Interviewer: The target is a secretion system C-terminal sorting domain-containing protein from Ignavibacteriota.

Target sequence: MKFYLEQNYPNPFNPSTTIEYKIPDDSFVSLIVYDILGREVKTLVNQQQKPGSYKVLMDGGSLASGTYFYRINYGNKIISRKMLLIK

Starting antibody Fv, each chain numbered sequentially: VH: EVQLVQSGAEVKKPGESLKISCKGSGYTSTFYNDGWVRQMPGKGLEWMGVIHFEFSATRYSPSFQGQVTISADKSISTAYLQWSSLKASDTAMYYCARQEFPDEPSPSYRVKDVWGKGTTVTVSS VL: QSVLTQPPSASGTPGQRVTISCSGSSSNIGANSVYWYQQLPGTAPKLFIYRGKPASSGVPDRFSGSKSGTSASLAISGLRSEDEADYYCAAIDDSIGIRVFGTGTKVTVL

This is the structural model for those sequences.
Amino acid sequence: MKFYLEQNYPNPFNPSTTIEYKIPDDSFVSLIVYDILGREVKTLVNQQQKPGSYKVLMDGGSLASGTYFYRINYGNKIISRKMLLIK
Amino acid sequence: EVQLVQSGAEVKKPGESLKISCKGSGYTSTFYNDGWVRQMPGKGLEWMGVIHFEFSATRYSPSFQGQVTISADKSISTAYLQWSSLKASDTAMYYCARQEFPDEPSPSYRVKDVWGKGTTVTVSS
Amino acid sequence: QSVLTQPPSASGTPGQRVTISCSGSSSNIGANSVYWYQQLPGTAPKLFIYRGKPASSGVPDRFSGSKSGTSASLAISGLRSEDEADYYCAAIDDSIGIRVFGTGTKVTVL
């Protein structure tokens, strides 16, 4: 199993989307959503996780329409992706 | 160690174009933004806009929307500020500032915010 | 563009406590964390205070910040001659989606 971060679906989204990722080993995982200004607007995952495939709901109901970034840290390996909220 | 090196001073005439640069060294990631800040002679600081390096996503202050172009070339860790037609009122010091996004939620009050030394732009007829 | 309002100057003698106010609105200081920058003459600004605390290990502990409602304050305890500089507050303004600076305060050590 390979460490991987999927593009969110649906994208664009309103107000919710699903983010899927894959963890090959036991590790501490963080999945954080940022705006373009660098503010952390949501923490979706911040815990130890076992190997597997994961799906996480991103609820943008409290957020303004715009471009957001989600970034996963698995150990010291990082993948980032862009998502578009259109309300 | 993270450093931002800005391009050299510019002396221009009204109507000329200009593109100034801000090159980062010591970075291994593109997950940060670069902001551009104007300081007119004897005046305070003004945020002009910001670009997220990873995705080239931009946000401009309303006062500068349509007045300048912010861009980046992540292959050389360089951000740009560009005018298509300079005015005498563009005479100022221009700083770039880089803020890295944290990798995890943190209670730390430590923030990595690095500034270049500035580029002086003089526009006179 | 929204602007945070600061007094144009402040002064003190060595060893005094000096405070600098920063007045904003519900869309900036009221909603978001406050930055404080020091700009020594002829140099680039440096981030000194973020969320009321020194932003890096190079910032003396005698600098601190606070906020209440839509206003913020920078405090310098034990004022020293090297603290003579311009100081700017800043915050993200949610109505424009970017940081805005304060008008700046020149601190003079008498």
């Amino acid at each position: 199993m390979k460490f991987y971060l999927e593009q969110n679906y649906p994208n664009p989204f309103n107000p919710s989307t699903t983010i899927e990722y894959k963890i090959p080993d036991d590790s501490f995982v963080s999945l954080i959503v940022y705006d373009i200004l660098g503010r952390e607007v949501k923490t979706l995952v911040n815990q130890q996780q076992k190997p597997g495939s994961y799906k996480v709901l991103m609820d943008g109901g409290s957020l303004a329409s715009g471009t957001y970034f989600y970034r996963i840290n698995y150990g010291n390996k990082i993948i980032s992706r862009k998502m578009l909220l259109i309300k | 160690e993270v450093q931002l090196v800005q391009s050299g001073a510019e002396v221009k005439k009204p109507g000329e174009s200009l593109k100034i640069s801000c090159k980062g060294s010591g970075y291994t990631s593109t997950f940060y933004n670069d902001g551009w800040v104007r300081q007119m002679p004897g005046k305070g600081l003004e945020w002009m806009g910001v670009i997220h390096f990873e995705f080239s996503a931009t946000r401009y202050s309303p006062s500068f929307q349509g007045q300048v172009t912010i861009s980046a070339d992540k292959s050389i860790s360089t951000a740009y500020l560009q005018w298509s037609s300079l005015k005498a009122s563009d005479t100022a010091m221009y700083y770039c500032a880089r803020q890295e996004f944290p990798d995890e939620p943190s209670p730390s009050y430590r923030v990595k915010d690095v500034w270049g030394k500035g580029t002086t732009v003089t526009v006179s007829s | 563009q929204s602007v945070l309002t600061q007094p144009p100057s402040a002064s003190g003698t060595p060893g005094q406590r000096v405070t600098i106010s920063c007045s904003g609105s519900s869309s900036n200081i009221g909603a978001n964390s406050v930055y404080w920058y020091q700009q020594l003459p002829g140099t680039a600004p440096k981030l000194f205070i973020y969320r009321g605390k020194p932003a890096s290990s190079g910032v003396p502990d005698r600098f601190s910040g606070s906020k209440s409602g839509t206003s913020a304050s920078l405090a310098i305890s034990g004022l020293r001659s090297e603290d003579e500089a311009d100081y700017y507050c800043a915050a993200i303004d949610d109505s424009i989606g970017i940081r805005v600076f304060g008008t700046g305060t020149k601190v003079t050590v008498l």

Designer: All structures and binding effects here are computed predictions, not laboratory measurements.

Interviewer: VH A57 touches target I36 and F69. Does A57D undermine what the starting design does well?

Designer: No, it is predicted to build on it greatly, and becomes the parent. The aspartate keeps the F69 contact and forms a salt bridge with target K82, a charge pairing that probably explains the gain.

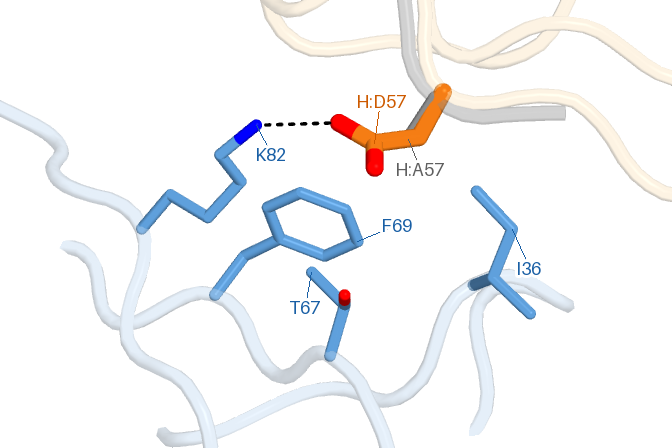
VH A57D by target I36, T67, F69 and K82, with the old side chain gray, the new orange and the target blue. The close-ups each come from a single predicted structure, whose polar contacts are dashed; the discussion ignores those that don't recur across predictions.

Interviewer: VH F55 lies against target F69, S80, R81 and K82, and VH F101 against Y34 and G38. Would F55M with F101Y compromise the hold?

Designer: Yes, severely, in the prediction. No reliable bound arrangement emerges, so contacts cannot tell us which substitution is responsible.

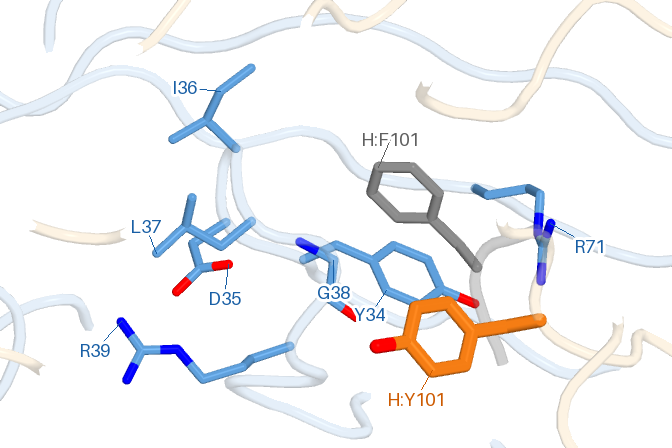
VH F101Y, overlaid on the parent's pose, near target Y34 through R39 and R71.

Interviewer: VH N33 hydrogen-bonds to the backbone of target I36. True or false: N33W boosts affinity.

Designer: False; predicted affinity falls sharply. Tryptophan touches target I36, L37 and G38 but loses the hydrogen bond. Its bulk may fit poorly among this parent's side chains.

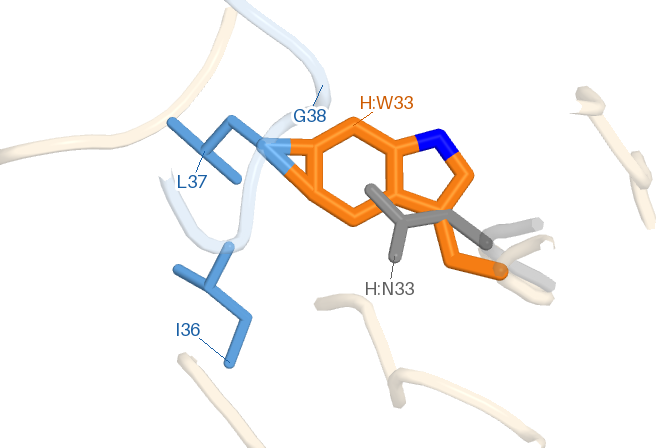
VH N33W beside target I36, L37 and G38.

Interviewer: VH D34, S56 and V111 make no consistent target contact. Would a D34I, S56G and V111L mutant bind better or worse?

Designer: Better, by prediction, so all three enter the parent. None gains a steady contact, though VH D57 now reaches target I36. The effect may be indirect, through loop shape.

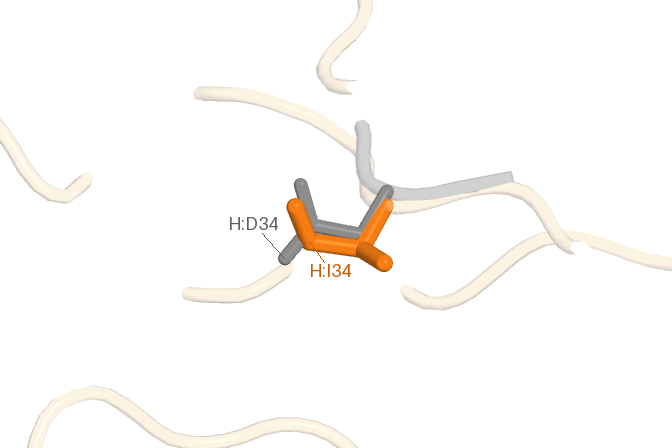
VH D34I, with no target residue close enough to draw.

Interviewer: VH H52 rests against target F69. Would H52N raise or lower binding?

Designer: Neither; predicted binding barely moves, and the parent stays. Asparagine still meets F69, suggesting that a ring is unnecessary here.

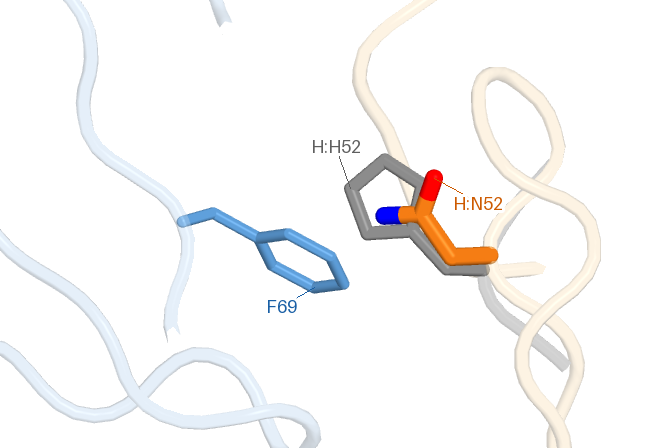
VH H52N beside target F69.

Interviewer: VL N32 hydrogen-bonds to target R39. Is the N32F mutant worse at binding?

Designer: Yes, it is predicted to be worse. Phenylalanine lies against R39 without that bond, and the salt bridge from VL D94 to R39 disappears. The arginine seems to prefer polar partners here.

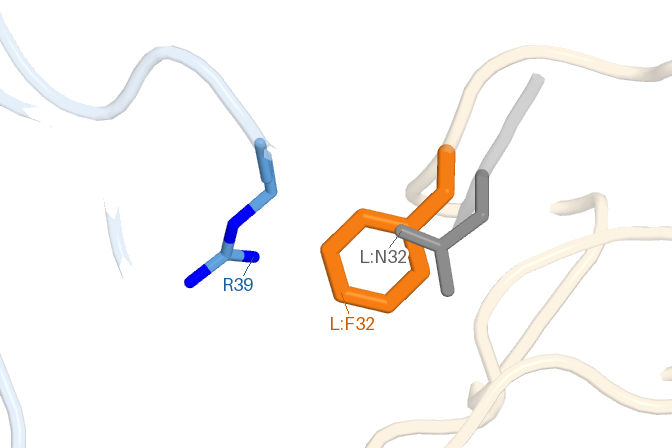
VL N32F beside target R39.

Interviewer: VH F31 contacts target Y34, F69, R71 and S80. VH P102 touches Y34, its backbone bonding to Y34 and R71, and VH P105 meets T43 and N46. Do F31T, P102L and P105H undermine the parent?

Designer: Yes, predicted binding weakens. Threonine keeps only R71, leucine's backbone bonds to target G38 and E40, and histidine makes little contact. VH D103 loses its R71 salt bridge and nears the like-charged E40. Lost packing and repulsion could both contribute.

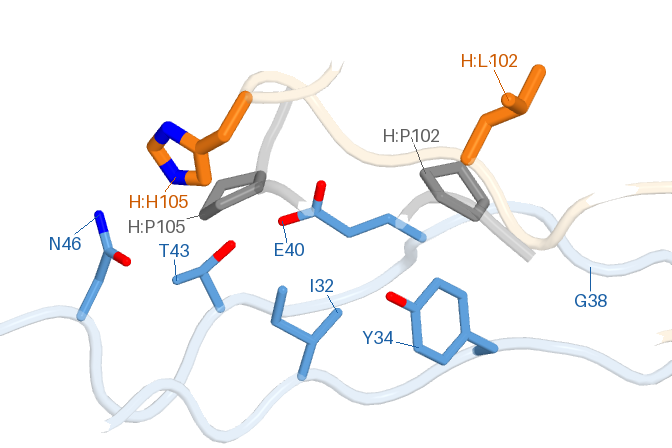
VH P102L and P105H near target Y34, G38, E40, T43 and N46.

Interviewer: VH F101 now contacts target Y34, G38 and F69, with a backbone bond to R71. VH P102 bonds to Y34 and R71, and VH S106 grazes E40. Would F101L, P102T and S106H compromise the hold?

Designer: Yes, the modelled hold is far weaker. Leucine keeps only Y34 and G38, threonine skims the surface, and histidine has no steady partner. The VH D103 salt bridge goes again, suggesting a poorly seated CDR-H3.

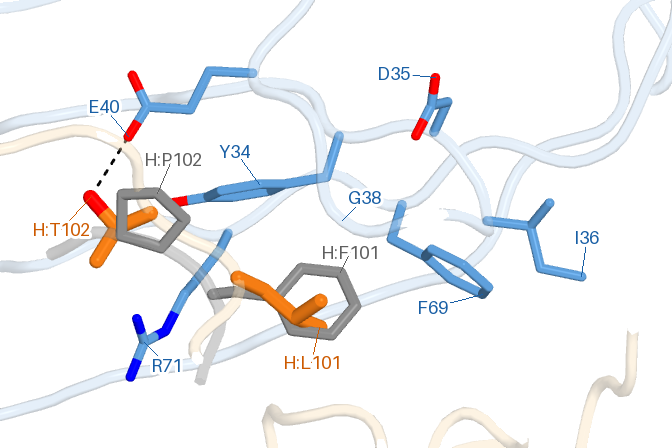
VH F101L and P102T near target Y34, G38, E40, F69 and R71.

Interviewer: VH R59 leans on target L37, while VH T58 brushes I36 and VH S106 brushes E40. True or false: T58S, R59H and S106T boost affinity.

Designer: False; predicted affinity drops. All three make only glancing contacts. Histidine may lack arginine's reach toward L37, though that substitution is not isolated.

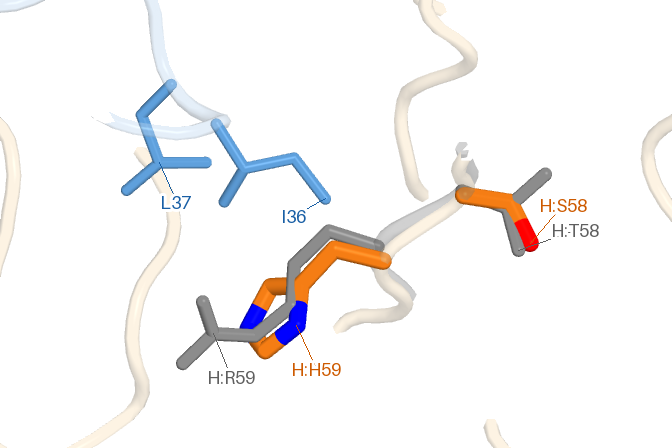
VH R59H and T58S near target I36 and L37.

Interviewer: VH F55 covers target F69 and S80 through K82, VH P102 bonds to Y34 and R71, and VH P105 meets T43 and N46. Would F55Y, P102I and P105A bind better or worse?

Designer: Worse, as modelled, although tyrosine adds hydrogen bonds to target S80 and R81. The isoleucine and alanine backbones bond to target G38 and E40 respectively, and VH D103 again approaches E40. The CDR-H3 shift may outweigh the new bonds.

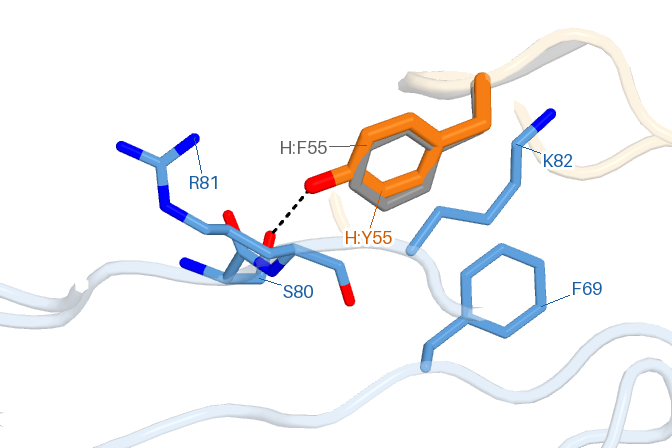
VH F55Y beside target F69, S80, R81 and K82.

Interviewer: VH F101 contacts target Y34, G38, F69 and R71. VL I92 touches L37 and R39, and VL G97 grazes L37. Would F101Y, I92T and G97K raise or lower binding?

Designer: Lower it greatly, the prediction says. Tyrosine keeps its packing but trades the R71 bond for one to target I36's backbone. Threonine and lysine only brush L37. Thinner coverage of L37 and R39 may contribute.

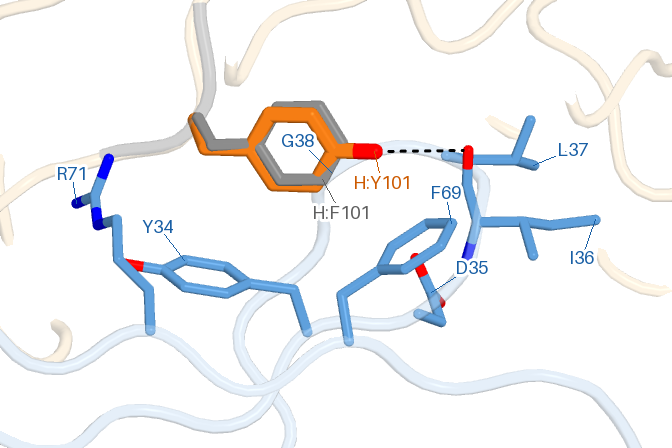
VH F101Y near target Y34, I36, G38, F69 and R71.

Interviewer: VH N33 bonds to target I36's backbone, and VH F101 contacts Y34, G38, F69 and R71. Is N33W with F101P worse at binding?

Designer: No, it is predicted to be better, and becomes the parent. Tryptophan covers Y34 and G38 while keeping the I36 bond, and proline meets Y34 and R71. VH E54 also gains a hydrogen bond to target S80. Since N33W alone hurt an earlier parent, the smaller proline plausibly makes room for it.

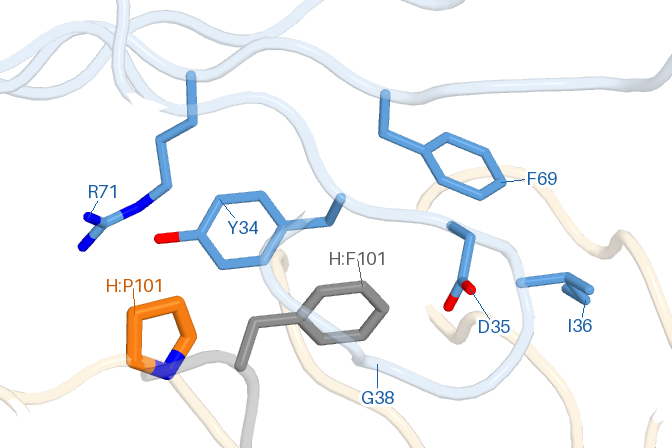
VH F101P near target Y34, I36, G38, F69 and R71.

Interviewer: VL I92 sits against target L37 and R39. Does I92E undermine the parent?

Designer: No, it keeps pace in the prediction, and the parent stays. Glutamate touches both residues without forming a salt bridge, so reach may matter more than charge.

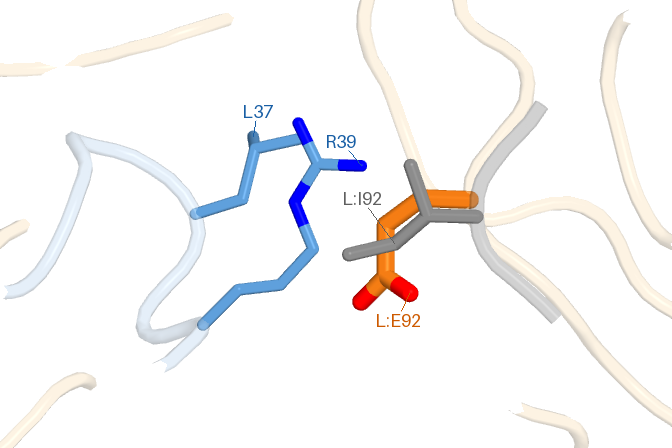
VL I92E beside target L37 and R39.

Interviewer: VH D57 pairs with target K82 and touches F69, VL D94 pairs with R39, and VH E104 skims S30, I32 and N73. Would D57Y, E104Q and D94W compromise the hold?

Designer: Yes, the expected loss is large, and no dependable complex emerges. Removing both salt-bridging aspartates is a plausible cause.

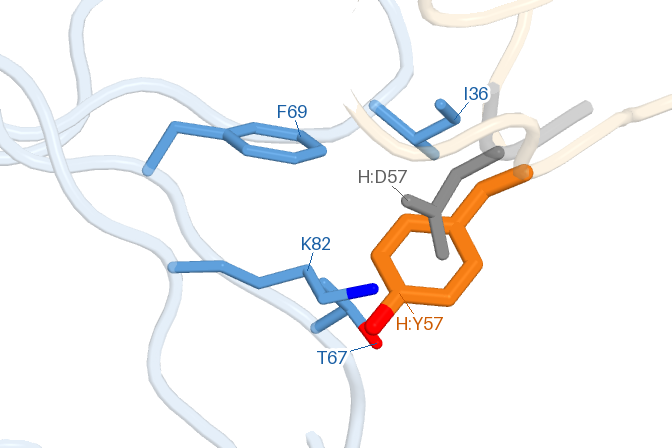
VH D57Y, overlaid on the parent's pose, near target I36, T67, F69 and K82.

Interviewer: VH E54 hydrogen-bonds to target S80, VL N32 bonds to R39, and VL G97 brushes L37. True or false: E54T, N32T and G97W boost affinity.

Designer: False; predicted affinity plunges. The antibody docks differently, with tryptophan against target F3, K77, I78 and I79, and both hydrogen bonds gone. Lost anchors and added bulk may together displace it.

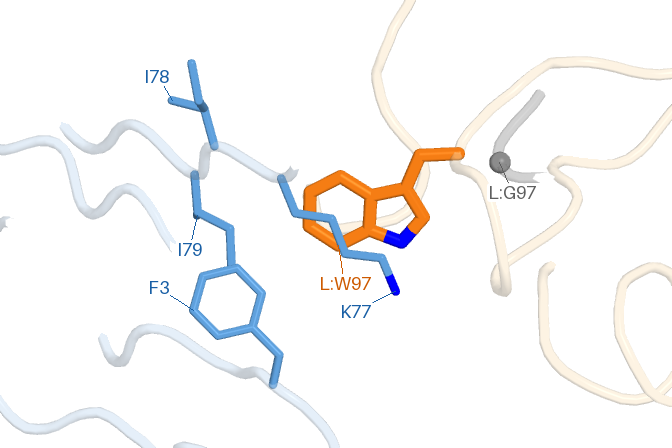
VL G97W near target F3, K77, I78 and I79, with the parent overlaid on the new pose.

Interviewer: VH F31 contacts target Y34, F69, R71 and S80, while VH P105 now has no steady partner. Would F31Q with P105A bind better or worse?

Designer: Far worse, by prediction. Alanine reaches target N46. Glutamine touches I78 and bonds to S80 but abandons Y34, F69 and R71, a patch that probably needs the aromatic ring.

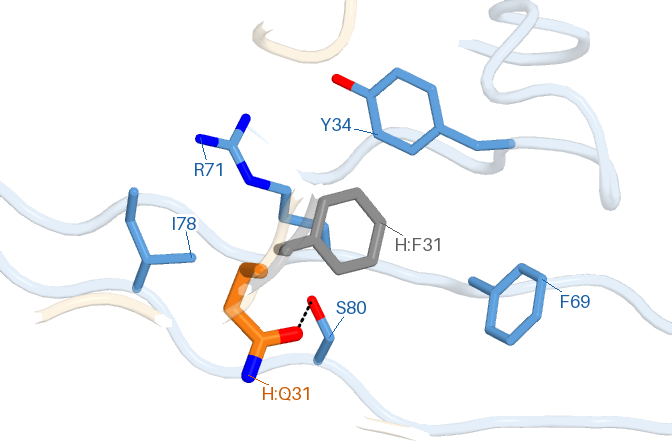
VH F31Q near target Y34, F69, R71, I78 and S80.

Interviewer: VH F55 still covers target F69, S80, R81 and K82. Would F55R raise or lower binding?

Designer: Lower it steeply, most likely; no trustworthy pose is predicted. Arginine presumably sacrifices ring packing and brings positive charge next to R81 and K82.

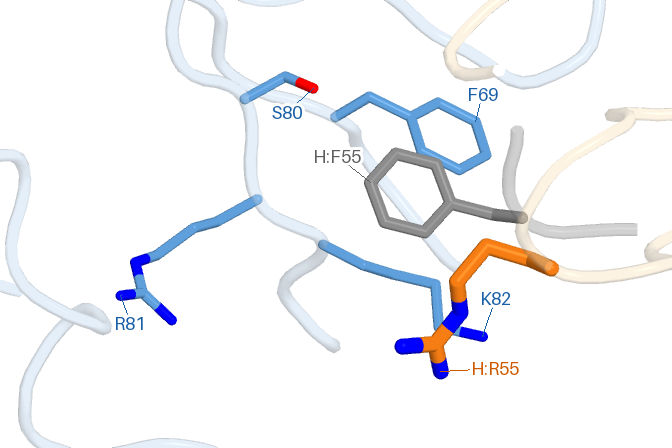
VH F55R, overlaid on the parent's pose, near target F69, S80, R81 and K82.

Interviewer: VH W33 touches target Y34 and G38 and bonds to I36's backbone. Is W33F worse at binding?

Designer: No, it is predicted to be about equivalent, and the parent stays. Phenylalanine loses the bond but contacts Y34, I36, G38 and F69, which may compensate.

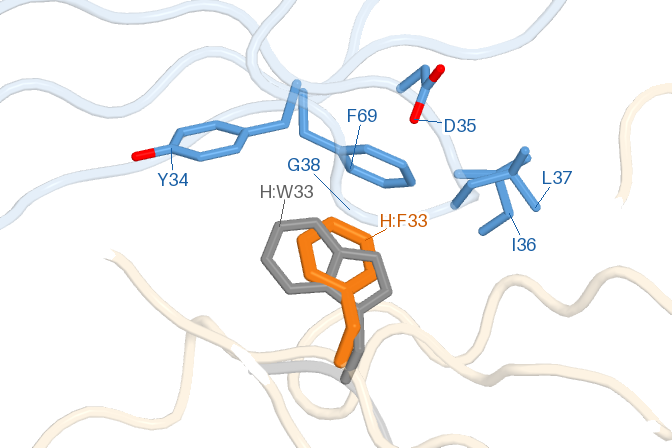
VH W33F near target Y34, I36, G38 and F69.

Interviewer: Which design is best overall?

Designer: The parent carrying VH N33W, D34I, S56G, A57D, F101P and V111L, predicted to bind far better than the start.

Its sequence: VH: EVQLVQSGAEVKKPGESLKISCKGSGYTSTFYWIGWVRQMPGKGLEWMGVIHFEFGDTRYSPSFQGQVTISADKSISTAYLQWSSLKASDTAMYYCARQEPPDEPSPSYRLKDVWGKGTTVTVSS VL: QSVLTQPPSASGTPGQRVTISCSGSSSNIGANSVYWYQQLPGTAPKLFIYRGKPASSGVPDRFSGSKSGTSASLAISGLRSEDEADYYCAAIDDSIGIRVFGTGTKVTVL

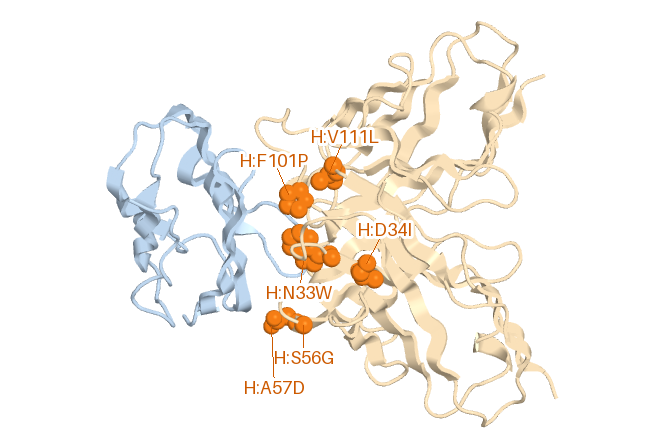
The final complex, with the target pale blue, the binder pale orange and the side chains that differ from the start as orange spheres.

Interviewer: What does this target want from a binder?

Designer: The predictions favor aromatic rings at VH 31 and 55, covering the patch around target F69. They also favor tryptophan or phenylalanine at VH 33 against target Y34 and G38, when paired with a compact proline at VH 101.

The target's basic residues suit acidic or polar partners: aspartate at VH 57 for K82, and VL D94 and N32 for R39. VH E54 bonds to target S80, while VH V50, VH R59 and VL I92 cover target I36 and L37. VH 52 tolerates asparagine, and VL 92 glutamate.

The predictions argue against positive charge at VH 55, phenylalanine at VL 32, and large rings at both VH 33 and 101. Replacing VH F31, VH P102 or the salt-bridging aspartates also looks risky, though that evidence comes only from combined substitutions.